Nanobody variants against an actinomycete protein tyrosine phosphatase

The target is a protein tyrosine phosphatase from Actinomycetes. Its site spans helices, strands and loops, including both ends of the chain.

Target sequence: MSAPPYRISFVCLGNICRSPMAAVVMRSLVADAGLPVQVDSAGTGSWHIGGGANPPAVQALGRRGYDGSTHVARQFGPRDFADYDLVIGLDRHNVADLRRLAPDDEQAAKVVLLRDFDPDAPTEDRDVPDPYGGPDLDFDHALDLVTAACQGLLAQLPVHR

Starting nanobody: EVQLVESGGGLVQPGRSLTLSCAASGFTFLFARMGWYRQAPGKQRELVAAIIGGTTFYADSVKGRFTISRDNAKNSIYLQMNSLRPEDTALYYCARKEKNIGRGPTEVWGQGTQVTVSS

Computed backbone of the complex, before any changes:
Amino acid sequence: MSAPPYRISFVCLGNICRSPMAAVVMRSLVADAGLPVQVDSAGTGSWHIGGGANPPAVQALGRRGYDGSTHVARQFGPRDFADYDLVIGLDRHNVADLRRLAPDDEQAAKVVLLRDFDPDAPTEDRDVPDPYGGPDLDFDHALDLVTAACQGLLAQLPVHR
Amino acid sequence: EVQLVESGGGLVQPGRSLTLSCAASGFTFLFARMGWYRQAPGKQRELVAAIIGGTTFYADSVKGRFTISRDNAKNSIYLQMNSLRPEDTALYYCARKEKNIGRGPTEVWGQGTQVTVSS
């Protein structure tokens, strides 16, 4: 019998840009490391439920060899907290919204800010900017920030010896 | 073996400050989810503050007064408690609540350190 997997959800506002990109990148990293970590994503808002990732986000992922085309947007709810070991917001507003949504302090304490795992991120600026509606450069920038932070997160996962 | 040892408790007057320390051994501290809990007589144990990587969490009752920090080189976490009130009187516990990849959930508690806030 294998141990139950470690479960991570990335959460942004709409679940069509930042959080799908983060989930795709992190899923690849944990697979390459051979770690039994399950990764998905969700949004704090409901506007895009059932839709795919934003086309520029899929294109940015594609330029780096990732496939974001199978993503289906969903909303993170209070009952979801029990299913995850970490709930990762892409910016400070995501973190605040998720903590407000959590049913108790134990579940709220699962909420972390993605770029807190990036050792090179400045103390005063740890948000991943929302690239929605912007040029391809904004999506590449967000994906760079996401990638660096996910690499830091991989190094910090609680692997037992 | 995994061990957590708290220190720094004591008797203090309202409005004063204390720093609690928790020294950890027997596990890879750098990536551990760590927290401070407290239990007042006749009450349930409650989460006070937690730290995961660089992200901190605080219960509403201590926000703005308490600060959790970690020093990975010393395998320690700290709780700086400012503006202490009589209702902060409790036995304070350091805890590691973690789901290890490959082993599942683990939960380790220290023995606790008493904080008493009284005139």

All structures and binding outcomes here are computed, and none comes from an experiment. Residues are numbered sequentially along each chain, without an antibody scheme. Every edit is made in the binder, and each variant is built on and compared with the working design, the best so far.

Q: What do Gly54→Arg and Lys97→Leu do together? Gly54 in CDR2 grazes target Asp116, and Lys97 in CDR3 forms a salt bridge with target Glu106.

A: Predicted affinity decreases sharply, and no reliable pose emerges. Losing the charge pair or crowding the glycine's position could each be responsible.

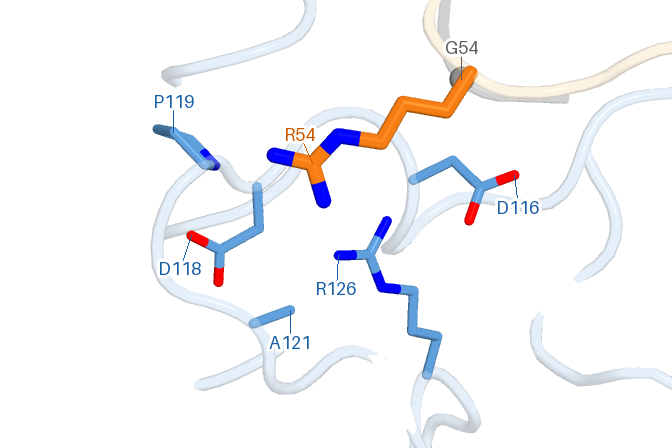
Gly54→Arg near target Asp116 and Asp118, with the old residue gray, the new one orange and target residues blue. These views use one predicted model apiece and draw its polar contacts as dashes; the text counts only contacts that most of the models share.

Q: Asn100 in CDR3 rests against target His160. How does Asn100→Phe fare?

A: It scores above the working design and is kept. Phe100 touches target Pro158 as well as His160, probably because a broad aromatic face suits these rings better than a small amide does.

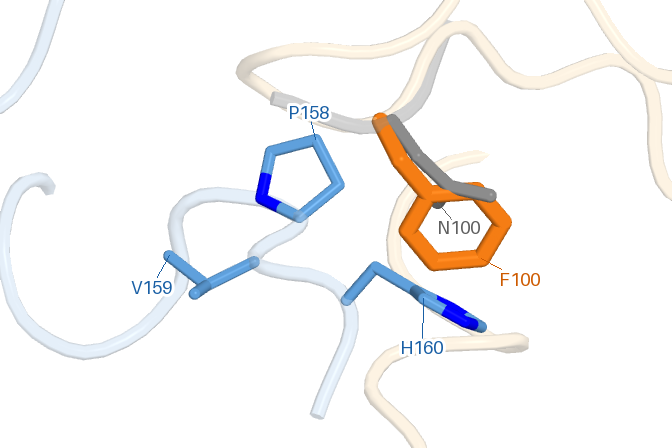
Asn100→Phe beside target Pro158, Val159 and His160.

Q: Phe31 in CDR1 touches target Ala155 and Gln156 at the start, but has no consistent partner in the working design. What follows from Phe31→Leu?

A: Predicted affinity increases, and the edit carries forward. Leu31 nestles among target Phe117, Leu153, Gln156, Leu157 and Pro158, while binder Leu30 gains contact with target Gln156. The smaller, branched side chain seems to fit a mostly hydrophobic patch where the rigid ring cannot settle.

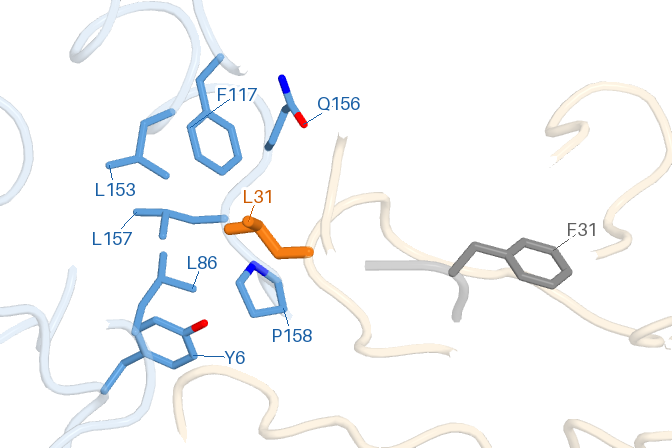
Phe31→Leu among target Phe117, Leu153 and Leu157, with the old binder laid onto the new pose.

Q: Thr55 in CDR2 touches target Val112 and hydrogen-bonds to the target's Leu113 backbone and Asp116. What is the effect of Thr55→Ala?

A: The variant scores far below the working design. Ala55 keeps the Val112 contact but loses the hydrogen bonds, and binder Leu31, Arg33 and Lys99 each lose some packing. The missing hydroxyl is the likely cause.

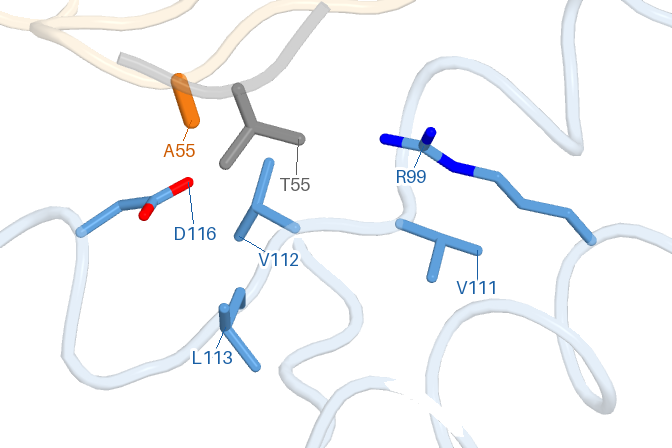
Thr55→Ala beside target Val112, Leu113 and Asp116.

Q: What about Phe29→Asn in CDR1, where the ring lies against target Pro158?

A: Predicted affinity is about unchanged, and the edit is not adopted. Asn29 still meets Pro158, although binder Leu30 leaves target Gln156. The position appears not to need an aromatic ring.

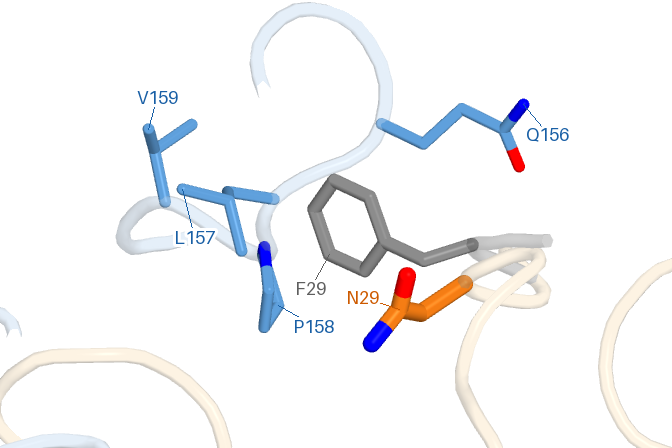
Phe29→Asn near target Gln156 and Pro158.

Q: Arg33 in CDR1 forms a salt bridge with target Glu106, hydrogen-bonds to its backbone and touches target Ala109. How does Arg33→Val compare?

A: It scores far below the working design, and the binder cannot be placed with confidence. Valine presumably lacks both the reach and the charge to engage the glutamate.

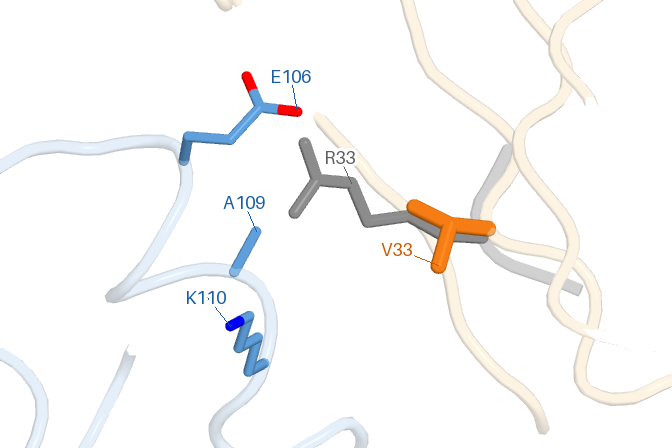
Arg33→Val near target Glu106, Ala109 and Lys110.

Q: What does Thr55→Phe do in place of the threonine that meets target Val112, Leu113 and Asp116?

A: There is a large decrease in predicted affinity. The ring lies against target Val95, Arg99 and Val112, but the hydrogen bonds disappear and binder Leu31 loses target Leu153. Extra packing apparently cannot repay the lost polar contacts.

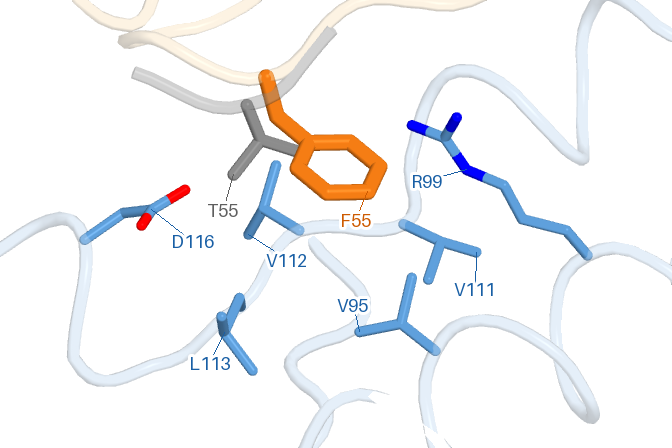
Thr55→Phe among target Val95, Arg99, Val112 and Asp116.

Q: Leu30 in CDR1 leans on target Gln156, and Gly102 in CDR3 brushes target Ala3. What comes of Leu30→Gln with Gly102→Leu?

A: The pair scores far below the working design and yields no dependable pose. The modest original contacts do not explain so large a drop. CDR3 may need glycine's flexibility, but neither edit is tested alone.

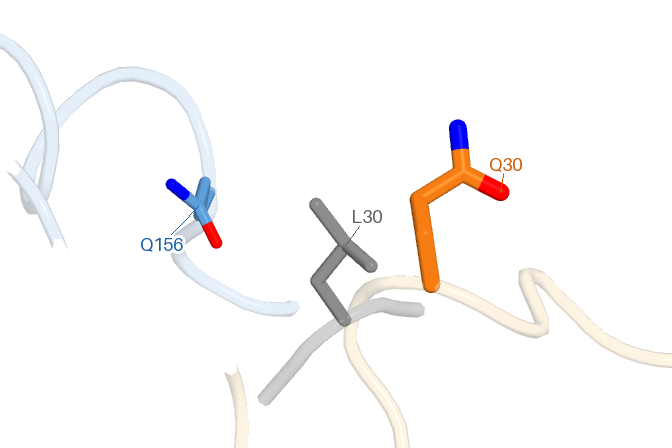
Leu30→Gln beside target Gln156, with the variant laid onto the earlier design's pose.

Q: How do Thr55→Met and Phe57→Trp behave together in CDR2? Thr55 bonds to target Leu113 and Asp116, while Phe57 sits against target Arg99, Asp105, Ala108 and Ala109.

A: Predicted affinity decreases steeply, and the pose becomes uncertain. Methionine has no hydroxyl and tryptophan may be too bulky, so either or both could be to blame.

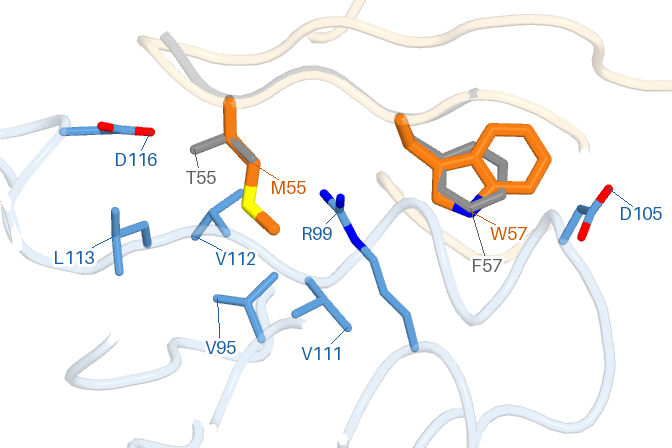
Thr55→Met and Phe57→Trp near target Arg99, Asp105 and Asp116, with the variant laid onto the earlier design's pose.

Q: And Phe57→Leu alone, at that same patch from target Arg99 to Ala109?

A: This variant scores far below the working design. No trustworthy pose is found, which suggests that hydrophobicity is not enough and that the flat phenyl ring matters against this helical surface.

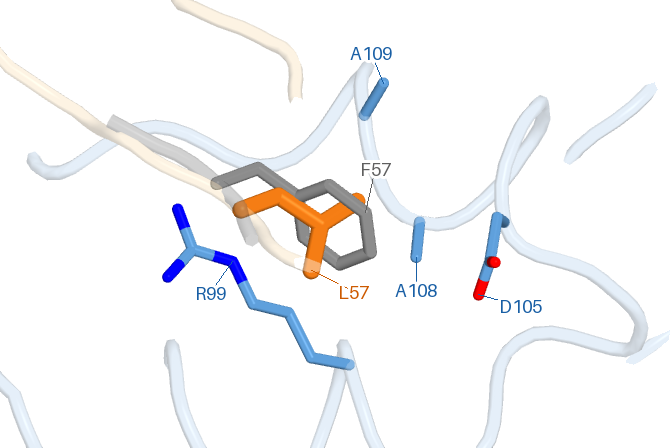
Phe57→Leu near target Arg99, Asp105, Ala108 and Ala109.

Q: What happens with Arg33→Thr plus Glu98→Tyr? Arg33 pairs with target Glu106, and Glu98 in CDR3 touches target Pro158.

A: Predicted affinity decreases greatly. Neither new residue holds a lasting contact with the target. The lost salt bridge is a plausible cause, given the valine result, while the tyrosine's share is unknown.

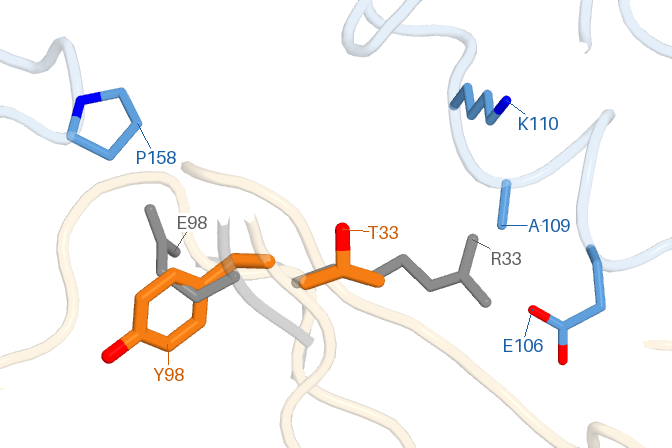
Arg33→Thr and Glu98→Tyr with target Glu106, Ala109 and Pro158.

Q: Phe29 touches target Pro158, and Arg103 in CDR3 lies against target His160. Where does Phe29→Asn with Arg103→Gly rank?

A: It scores above the working design, and both edits are kept. Asn29 stays on Pro158, and Gly103 skims target Ala3 and Pro4. Binder Phe100 gains target Arg161, while binder Leu31 loses target Pro158. Since Phe29→Asn alone is neutral, the gain probably comes from Arg103→Gly or the combination. Glycine may let the loop settle, or relieve repulsion near Arg161.

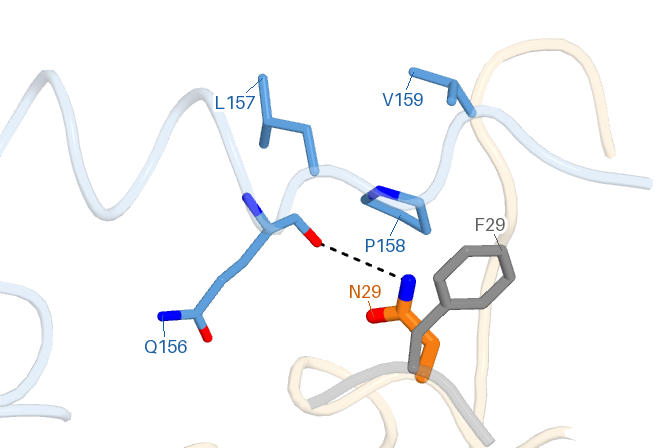
Phe29→Asn alongside target Gln156, Leu157, Pro158 and Val159.

Q: What does Thr55→Ser change, where threonine touches target Val112 and bonds to target Leu113 and Asp116?

A: Predicted affinity holds roughly level, and threonine stays. Ser55 still touches Val112 and hydrogen-bonds to the Leu113 backbone and Asp116, while binder Leu31 trades target Leu86 for Pro158. Set beside alanine and phenylalanine, serine suggests that the hydroxyl matters and the methyl is dispensable.

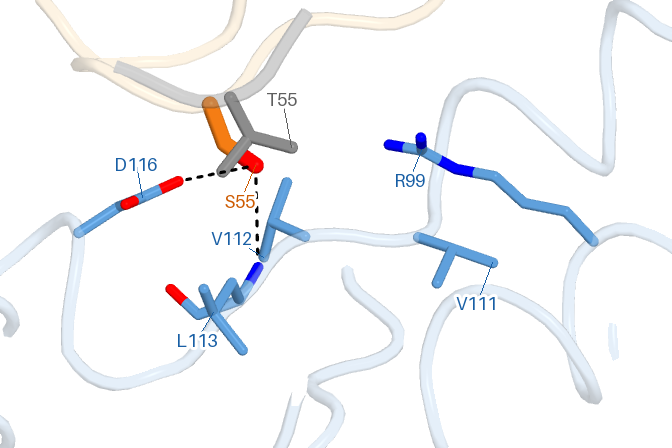
Thr55→Ser beside target Val112, Leu113 and Asp116.

Q: How does Arg33→Trp fare, replacing the arginine that engages target Glu106 and Ala109?

A: It scores far below the working design. Trp33 keeps only the Ala109 contact, and binder Lys99 loses target Pro4. Bulk seems no substitute for arginine's charge and hydrogen bonding.

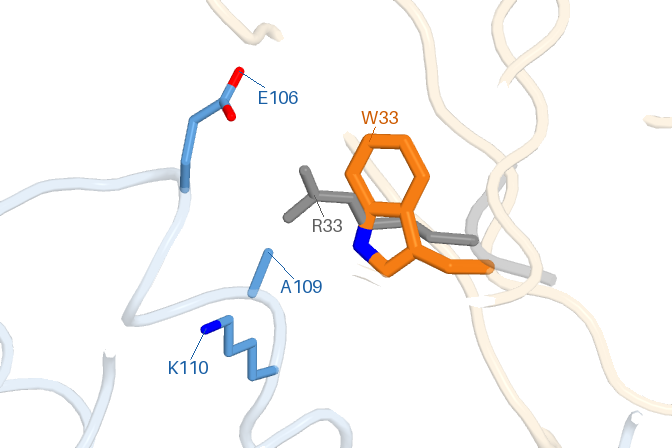
Arg33→Trp near target Glu106, Ala109 and Lys110.

Q: With Leu30 on target Gln156 and Arg33 on target Glu106 and Ala109, what do Leu30→Tyr and Arg33→Tyr bring?

A: Predicted affinity decreases, and neither edit is kept. The pose shifts, with Tyr30 touching target Pro158 and hydrogen-bonding to target His160, while Tyr33 scarcely reaches Ala109. Binder Phe100 leaves Pro158 and gains target Asp85 and Lys110, and binder Lys99 loses target Pro4 and its salt bridge to Asp85. The new contacts may only partly offset the lost charge pairs.

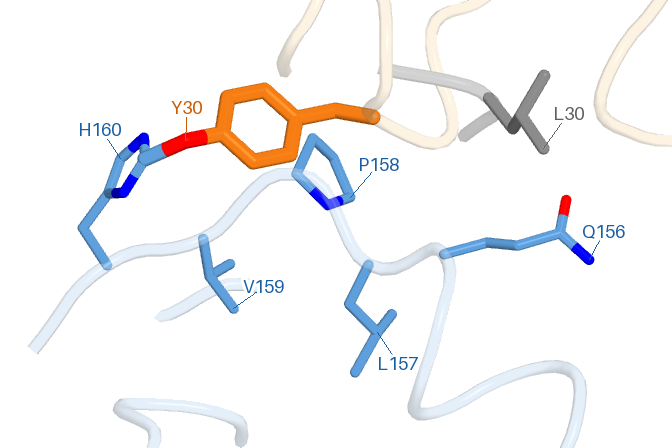
Leu30→Tyr near target Pro158 and His160, with the old binder laid onto the new pose.

The best design overall carries Phe29→Asn, Phe31→Leu, Asn100→Phe and Arg103→Gly. It scores far above the start, and its interface is predicted with confidence.

Final nanobody: EVQLVESGGGLVQPGRSLTLSCAASGFTNLLARMGWYRQAPGKQRELVAAIIGGTTFYADSVKGRFTISRDNAKNSIYLQMNSLRPEDTALYYCARKEKFIGGGPTEVWGQGTQVTVSS

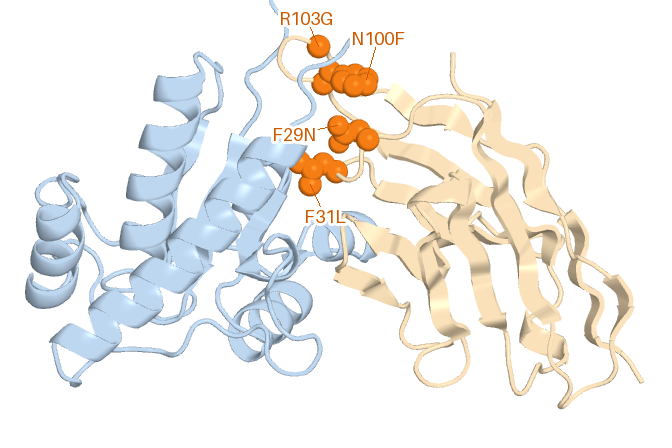
The final complex, with the target pale blue, the binder pale orange and side chains that differ from the start as orange spheres.

On the polar parts of this site, the predictions favor arginine at binder position 33, facing target Glu106, and a small hydroxyl side chain at 55, threonine or serine, for target Leu113 and Asp116. For packing, they favor leucine at 31 in the patch around target Phe117, phenylalanine at 57 against target Ala108 and Ala109, and phenylalanine at 100 on the target's C-terminal tail. Binder position 29 accepts phenylalanine or asparagine, and glycine is favored at 103 alongside Asn29.

The modelled interface also pairs binder Tyr37 and Lys97 with target Glu106, binder Lys99 with target Asp85, and binder Ile101 with the surface around target Tyr6 and Leu157, though none of these is edited alone. The predictions argue against uncharged replacements at 33, removing the hydroxyl at 55 and leucine at 57, even where a replacement adds packing. Larger residues at binder Gly54 and Gly102 deserve caution, but that evidence comes only from paired edits.